The target is a DSBA-like thioredoxin domain-containing protein from Comamonadaceae.

Target sequence: MSQKLKIDVYVELICPWCLIGKRNLSLAVEQLAVTLPELHVELDWHLVQLVPQVPREGWPFAEFYLRRLGSPEAVRQRQAQVKAAAAQAGVDIDLARIQRFPNTTLAHRLLALCAKQRAFAMDALLDRLFAANFQRGEDIGDLALLLDIAQELDLDREAAREWLATGPAELPAEPPLVSAVPLFVFNEQLALSGAQSPEALLSAIGKQLRALA

Starting minibinder sequence: MSVEEFIERLKKIITEGDSGFLGPFDVKFVLKEAVEEFKDDPEALKRILRETLEKILEDIEDAENRGIEVELNEDAEELLKEIEEKLKELEEEE

Predicted starting complex, target first:
């Protein structure tokens, strides 16, 4: 008898904790494939635009966090904390490379196209977009970059161009469940809020699997 | 910086969520600044802490009203505990 586990994951591409949380979820799912090979895991990705007021060209990255935290020293401390947390999850990020705080509308629309046409590639596209922003310092609000990324992942470049061109400047928001990200919702019954360790994710999954039995 | 400006900053961090759910790292840093700024004005500090706590709990209540149990990560749990403890301290000093 196969068990089914549905995981709805709410993320935003400008959120480094979403990158960390996604990495840790991947580790937890890999472990489940070994320990519970009959378990069917369905991952559904939901894109949340946390800062919808960002203009199409984005904002200077350093100005955003300077306003939030009040001083360059506070920004450096915050960035060191995020880098250390990412490293603990096995990811080396480079926030100093980021020039723009991007508008994420087009990147979210690209993910929606991927979900519709190549759902199996969603995991890789998310990782590539996170890497573009947090490891390569690339502007994920830039159309030309997004089309290059689509082509790297075997999405039809012209279909992507047409899809992105026909959409509104802003996508409709998903119905709110909880306002912040990352959020992991298991079988529509249990939500784990914030970046979670692989152990915490596995514990929550175990709790949900026992409730189904 | 005024009480209202601190409250607005904190609510934005919680809503924008890019430091994890509720933004616990960024919220802790801004709250530390507020504690130092208003150390001689406990009513201002209590208001900042109460509004921060209320904003955090509002999101949890919304999910629970929809039948979804919410579990916070350790950083968010620690933040809530620290806010509650500081409020208790300030209320007892009156």
């Amino acid at each position: 008898m196969s068990q089914k586990l549905k995981i709805d994951v709410y993320v935003e591409l400008i959120c480094p904790w979403c990158l960390i949380g996604k990495r840790n979820l991947s580790l937890a799912v890999e472990q489940l494939a070994v320990t519970l090979p009959e378990l069917h895991v369905e991952l559904d990705w939901h894109l949340v635009q946390l800062v919808p007021q960002v203009p199409r060209e984005g904002w200077p990255f350093a100005e955003f966090y300077l306003r939030r935290l009040g001083s360059p020293e506070a920004v450096r401390q915050r960035q060191a904390q995020v880098k250390a947390a990412a490293a603990q999850a096995g990811v080396d990020i480079d926030l100093a490379r980021i020039q723009r705080f991007p508008n994420t509308t087009l990147a979210h629309r690209l993910l929606a196209l991927c979900a519709k046409q190549r759902a199996f590639a969603m995991d890789a596209l998310l990782d590539r977009l996170f890497a573009a922003n947090f490891q390569r310092g690339e502007d994920i609000g830039d159309l030309a970059l997004l089309l290059d990324i689509a082509q790297e992942l075997d999405l039809d470049r012209e279909a992507a161009r047409e899809w992105l061109a026909t959409g509104p400047a802003e996508l409709p928001a998903e119905p709110p469940l909880v306002s912040a990200v990352p959020l992991f919702v298991f079988n529509e019954q249990l939500a784990l809020s914030g970046a979670q360790s692989p152990e915490a994710l596995l514990s929550a999954i175990g709790k949900q699997l026992r409730a189904l039995a | 910086m005024s009480v209202e400006e601190f409250i607005e900053r904190l609510k934005k961090i919680i809503t924008e969520g890019d430091s994890g759910f509720l933004g616990p790292f960024d919220v802790k840093f801004v709250l530390k600044e507020a504690v130092e700024e208003f150390k001689d004005d406990p009513e201002a500090l209590k208001r900042i802490l109460r509004e921060t706590l209320e904003k955090i709990l509002e999101d949890i209540e919304d999910a629970e009203n929809r039948g979804i149990e919410v579990e916070l990560n350790e950083d968010a749990e620690e933040l809530l505990k620290e806010i509650e403890e500081k409020l208790k301290e300030l209320e007892e000093e009156e």

All structures and binding outcomes here are computed predictions, not measurements.

When the binder substitutions Asp18 to Met, Gly20 to Leu and Glu33 to Asp are applied, binding is predicted to weaken. In the starting design, loop residue Asp18 forms salt bridges with target Arg68 and Arg78, hydrogen bonds to Tyr65 and rests against Cys15. None of the three new residues holds a steady contact. Losing the charge that pairs with two arginines is a plausible cause, though the other substitutions may contribute. The starting design remains the parent sequence, on which new variants are built.

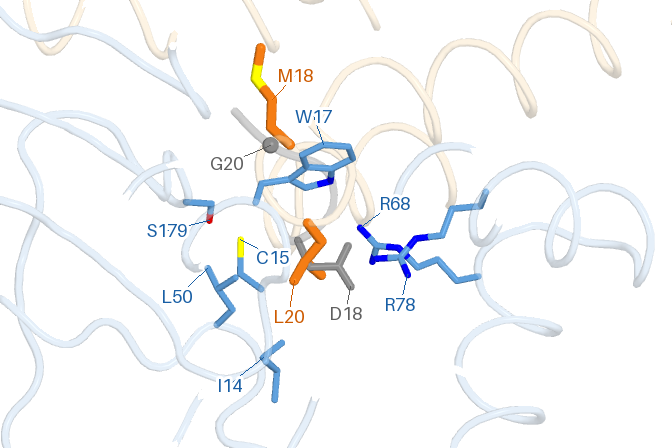
Asp18 to Met and Gly20 to Leu near target Cys15, Trp17, Arg68 and Arg78, with the old binder laid onto the new pose, old side chains gray, new ones orange and target residues blue. Throughout, dashed lines are the polar contacts of just the one model drawn; the text goes by what most predictions agree on, which may be fewer bonds.

Against the parent sequence, Asp18 to Ser, Asp59 to Glu and Glu71 to Asp are predicted to make a far poorer binder. The variant cannot be placed reliably, so only the old contacts offer clues. Serine lacks the charge of Asp18, and a shorter acid at binder position 71 may not reach target Lys207.

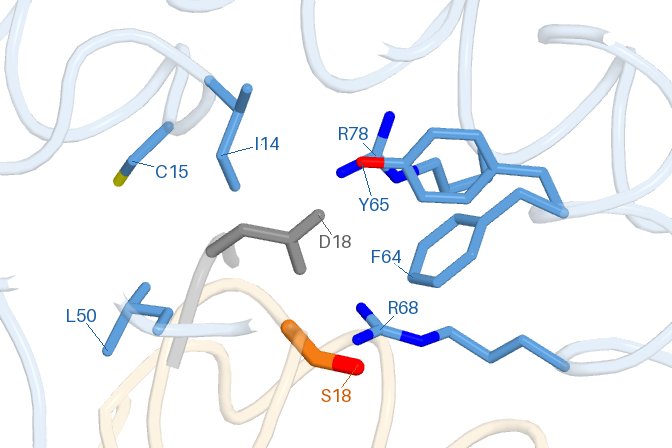
Asp18 to Ser, laid onto the parent's pose, near target Cys15, Tyr65, Arg68 and Arg78.

A variant with Asp59 to Ser is expected to bind about as strongly as the parent sequence. This position in the binder's third helix still hydrogen bonds to target Ser179, now backbone to backbone, which suggests that the acid is dispensable. The substitution is not kept.

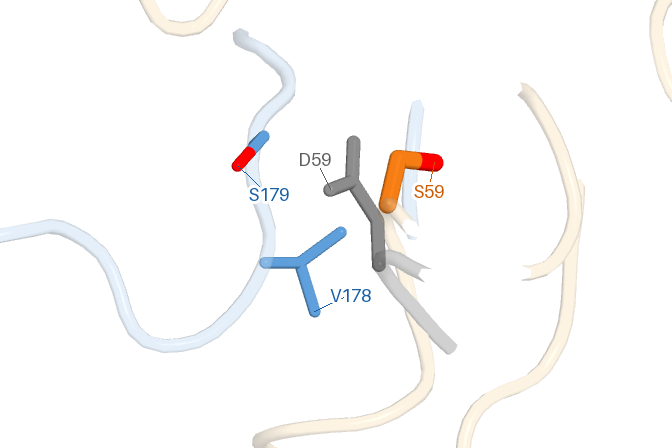
Asp59 to Ser beside target Val178 and Ser179.

Introduced together, Arg9 to Leu, Asp18 to Tyr and Glu69 to Phe severely impair predicted binding. No dependable complex emerges. Leucine cannot reproduce an arginine side chain's hydrogen bonding, which may cost the link to the backbone of target Arg68, and tyrosine puts a bulky neutral ring where a small acid meets two target arginines. The three effects cannot be separated.

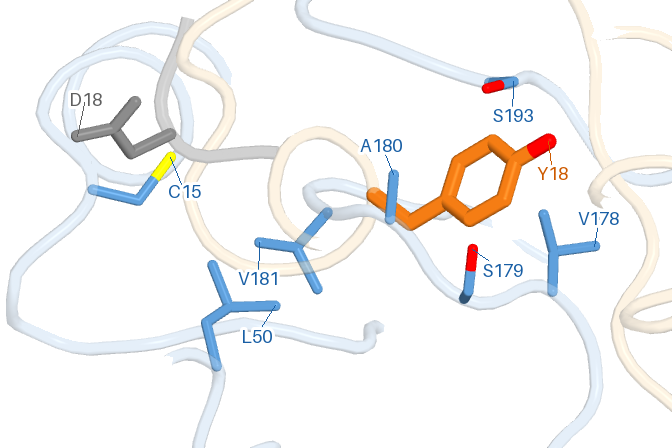
Asp18 to Tyr, laid onto the parent's pose, with target Cys15, Leu50 and Val178 through Val181.

With Arg9 to Phe, Ile13 to Asp and Ala63 to Met, binding is expected to weaken. In the binder's first helix, Asp13 replaces packing against target Arg68 with a salt bridge, while Phe9 only grazes that residue. Binder Met63 reaches target Pro176. The pose shifts, and binder Glu16 loses target Val51 and Arg68 while Asp18 leaves target Cys15. A new salt bridge need not pay for the rearrangement that accompanies it.

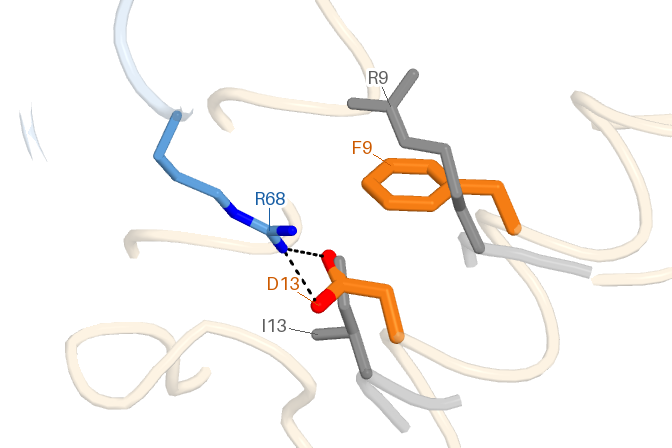
Arg9 to Phe and Ile13 to Asp near target Arg68, with the old binder laid onto the new pose.

Relative to the parent sequence, Glu16 to Ile, Gly20 to Lys and Arg66 to Asn are predicted to give a poorer binder. Position 16 gives up target Val51 and the salt bridge to Arg68, Lys20 leans on target Leu50, and Asn66 keeps the contact with target Leu177. Binder Asp18, though unchanged, loses its links to target Cys15 and Arg78 and its hydrogen bond to Tyr65, so the substitutions flanking it may disturb the loop.

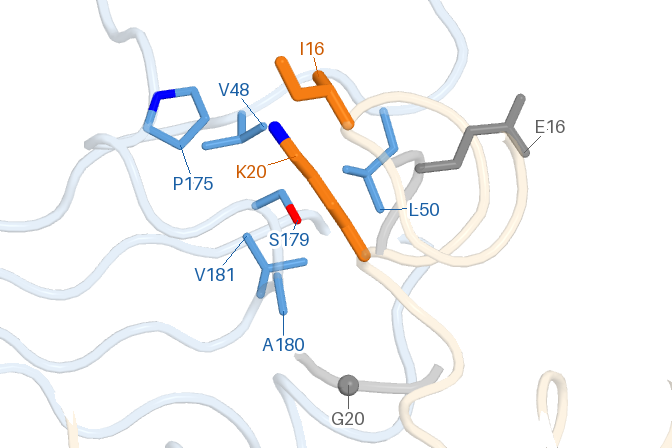
Gly20 to Lys and Glu16 to Ile near target Leu50 and Ser179 through Val181, with the old binder laid onto the new pose.

The variant Val70 to Ile is computed to bind about as well as the parent sequence. Valine, on the binder's strand, only brushes target Ala191, and isoleucine adds just a glancing contact with Leu177. The extra carbon seems to accomplish little, and valine stays.

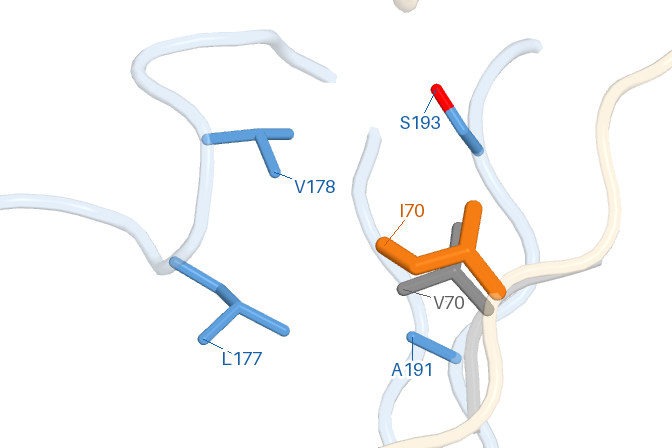
Val70 to Ile near target Leu177, Val178, Ala191 and Ser193.

When introduced into this binder, Gly17 to Met, Asp18 to Ile and Phe21 to Tyr greatly impair predicted binding, and the modeled complex is too uncertain to read. All three lie in one binder loop. Methionine may crowd the space that Gly17 occupies beside target Cys15 and Val181, isoleucine removes the acid, and tyrosine adds a hydroxyl to a ring lying against target Val178, Ala180 and Ser193. Any of them could contribute.

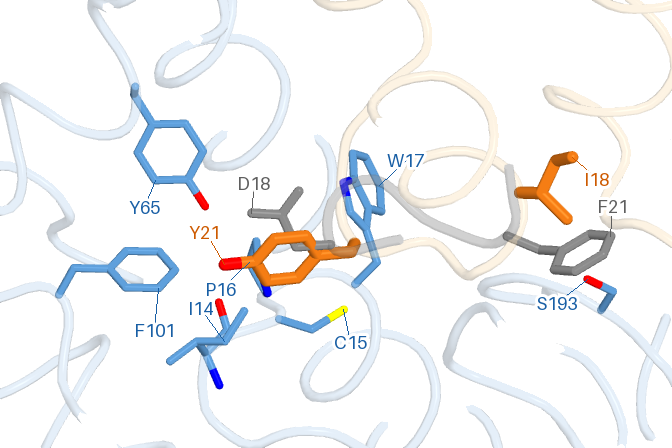
Phe21 to Tyr and Asp18 to Ile, laid onto the parent's pose, near target Cys15, Trp17, Tyr65 and Ser193.

When Val70 to Met is applied, predicted binding persists essentially unchanged. The longer, flexible side chain settles against target Val178, Leu183 and Ala191. However, binder Asp18 loses its salt bridge to target Arg78, and binder Asp59 its hydrogen bond to target Ser179. The gains and losses may cancel, and the parent sequence stands.

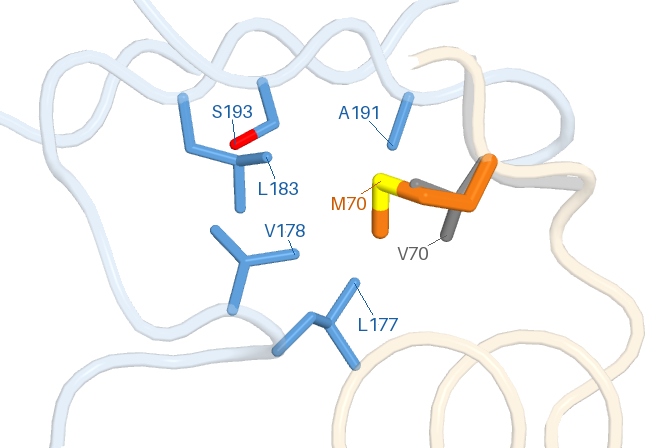
Val70 to Met near target Val178, Leu183 and Ala191.

Against the parent sequence, Thr15 to Phe, Glu16 to Gln and Pro24 to Ala are predicted to make a better binder. Neither Phe15 nor Ala24 touches the target consistently, and Gln16 trades target Val51 and Arg68 for Val178. The binder resettles, bringing its Leu22 onto target Cys15, its Phe25 onto Arg78 and its Arg66 onto Pro176, while its Asp18 loses Cys15, the Tyr65 hydrogen bond and the Arg68 salt bridge. These contacts do not clearly explain the gain. Alanine may suit the binder's second helix better than proline, but no variant tests this alone. All three substitutions enter the new parent sequence.

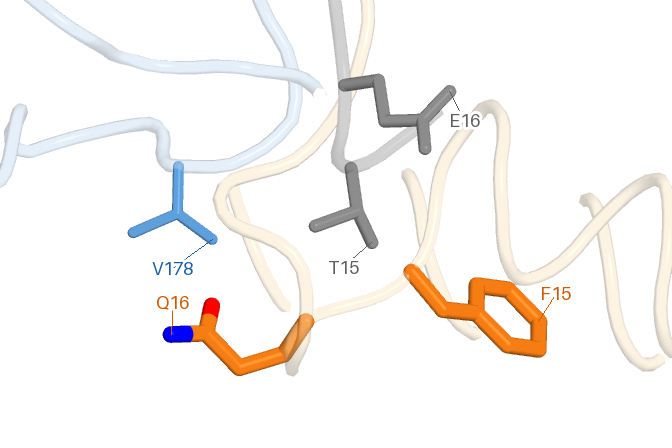
Glu16 to Gln and Thr15 to Phe with target Val178, the old binder laid onto the new pose.

A variant with Asn73 to Ser is expected to bind more weakly than this parent sequence. Asn73, in the loop after the binder's strand, lies against target Gly194 and hydrogen bonds to the backbone of Ala195. Serine keeps only the backbone bond to target Ser193. Because this substitution comes alone, it points to the asparagine side chain itself, whose amide probably reaches where a short hydroxyl cannot.

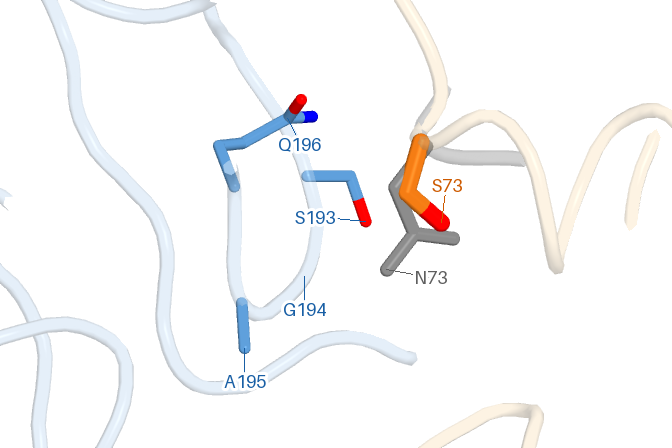
Asn73 to Ser beside target Ser193 through Gln196.

Introducing Leu22 to Ile, Glu33 to Phe and Glu71 to Asp sharply impairs predicted binding. Binder position 22 leaves target Cys15, while Phe33 finds target Ala74. Asp71 retains the backbone bonds to target Ala191 and Ser193 but loses the packing against Leu190 and the salt bridge to Lys207. Both variants carrying this shorter acid fare badly, which suggests that glutamate's extra carbon matters, although neither isolates it.

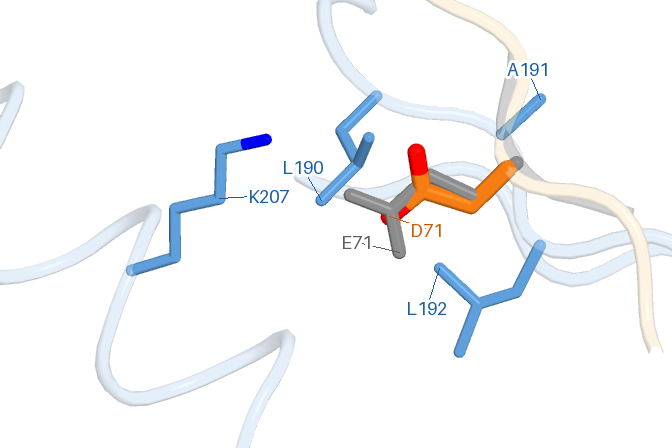
Glu71 to Asp near target Leu190, Ala191, Leu192 and Lys207.

When Phe25 to His, Ala63 to Gln and Ile68 to Phe are applied, the modeled interaction weakens. Phe25, in the binder's second helix, spans target Trp17, Arg78 and Gln81, whereas the smaller, more polar histidine holds only Trp17. Gln63 still meets target Leu177, and binder Phe68 exchanges target Pro176 and Leu190 for Leu177, Val185 and Glu188. Thinner packing at position 25 or the altered fit at 68 could be responsible.

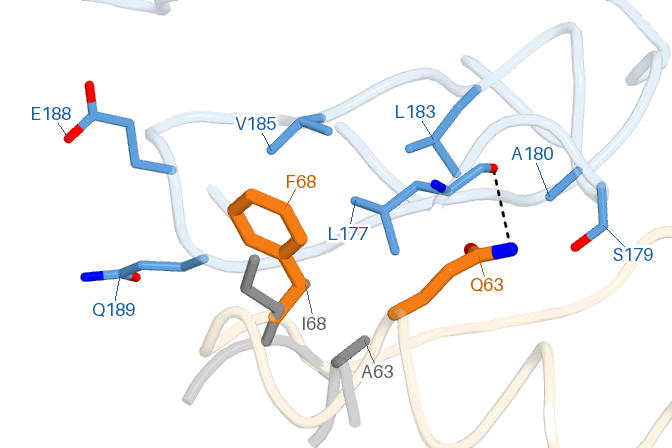
Ile68 to Phe and Ala63 to Gln near target Leu177, Val185 and Glu188.

Compared with the parent sequence, Phe25 to Pro, Glu69 to Tyr and Asn73 to Glu are predicted to leave a poorer binder. Proline merely skims target Gln81, giving up the packing of the aromatic ring. Glu73 rests against target Ser193 and Gly194 but makes neither of asparagine's hydrogen bonds. Tyr69 preserves the backbone pairing with target Gln189 and Ala191, so the other two substitutions are the likelier causes.

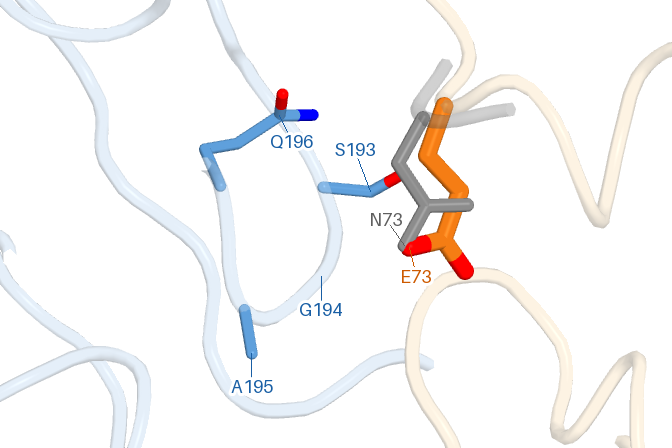
Asn73 to Glu beside target Ser193 through Gln196.

The variant Leu22 to Gly is computed to bind more strongly than the parent sequence. Glycine gives up leucine's contact with target Cys15 and only grazes Ser179 and Ala180, yet its neighbors in the loop gain. Binder Gly17 forms a backbone hydrogen bond with target Val181, and binder Asp18 recovers target Cys15 and the salt bridge to Arg68. Packing against target Pro176 and Gly194 is lost elsewhere. Glycine's small size and backbone freedom probably let the loop seat more closely, so removing a side chain can help other residues do their work. This variant becomes the parent sequence.

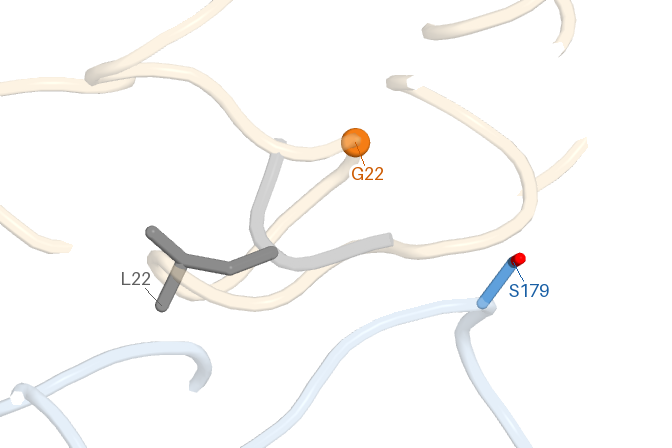
Leu22 to Gly near target Ser179, with the old binder laid onto the new pose.

Brought into this binder, Ser19 to Met, Phe25 to Ile and Asn73 to Tyr impair predicted binding. Met19 loses serine's contact with target Trp17, and Ile25 no longer reaches target Arg78, which also loses its salt bridge with binder Asp18. Tyr73 lies along target Ser193 through Gln196 but lacks the hydrogen bond to Ala195. Its broader packing apparently fails to offset the combined losses.

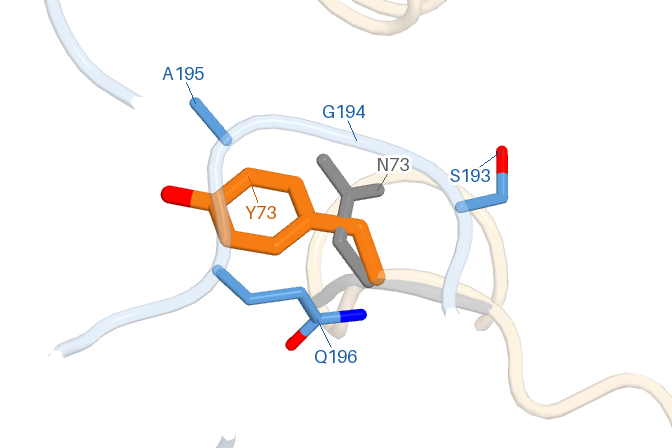
Asn73 to Tyr beside target Ser193 through Gln196.

When Phe25 to Leu is applied, binding is expected to stay about the same. Leucine keeps target Arg78 and Gln81 but lets go of Trp17. The binder loop also loses a contact with Trp17 and hydrogen bonds to target Val181 and Ser193, so the contacts do not fully explain the even result. An aromatic ring appears optional here, and leucine is the only replacement tried that still packs against Arg78. Phenylalanine is retained.

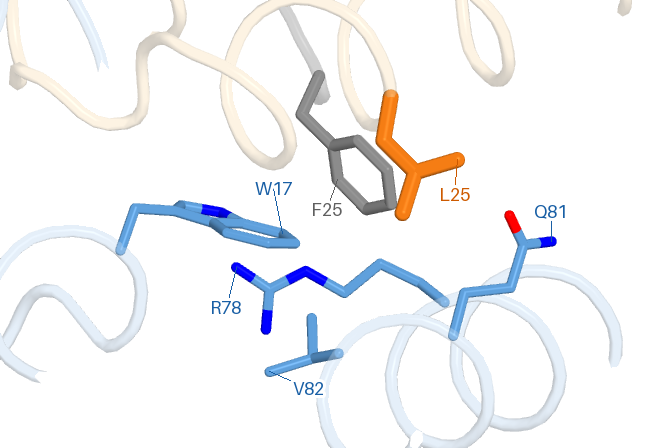
Phe25 to Leu near target Trp17, Arg78, Gln81 and Val82.

The best design overall carries Thr15 to Phe, Glu16 to Gln, Leu22 to Gly and Pro24 to Ala. It is predicted to bind better than the starting design, and its interface is modeled with confidence.

Final minibinder sequence: MSVEEFIERLKKIIFQGDSGFGGAFDVKFVLKEAVEEFKDDPEALKRILRETLEKILEDIEDAENRGIEVELNEDAEELLKEIEEKLKELEEEE

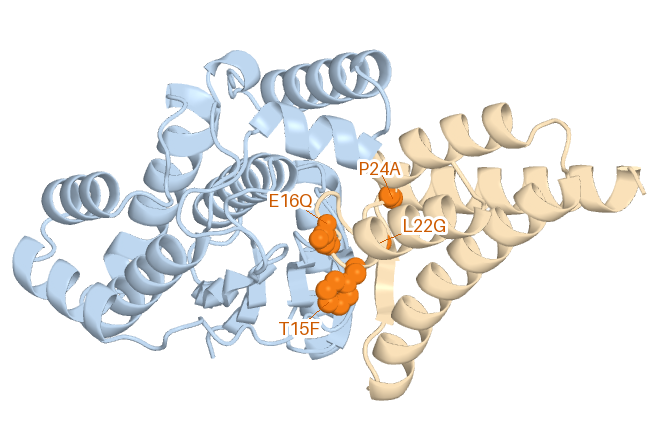
The whole final complex, with the target pale blue, the binder pale orange and the side chains that differ from the start as orange spheres.

The predictions favor a binder that holds two parts of this target. Around target Cys15, Trp17, Arg68 and Arg78, they favor aspartates at binder positions 18 and 26, each pairing with both arginines, supported by hydrophobic side chains: Ile13, Phe29, and phenylalanine or leucine at 25. The binder loop does best with small residues, with Gly17 and Gly20 bonding to the backbone of target Val181, Ser19 resting on Trp17 and Gly22 apparently giving the loop room. Beside them, Gln16 meets target Leu50 and Val51 and hydrogen bonds to Arg68.

Along the target strand from Gln189 to Ser193, the predictions favor backbone pairing through binder positions 69, 71 and 73, with a glutamate at 71 long enough to reach target Lys207 and an asparagine at 73 to bond to Ala195. Binder Ala63, Arg66 and Ile68 cover target Leu177 nearby, while extra bulk at position 70 brings no predicted gain. The changes to avoid are removing the acid at 18, enlarging the loop residues at 17, 19 and 20, putting histidine or proline at 25, shortening Glu71 and replacing Asn73. Only the last of these is tested alone, so the others remain inferences from combined substitutions.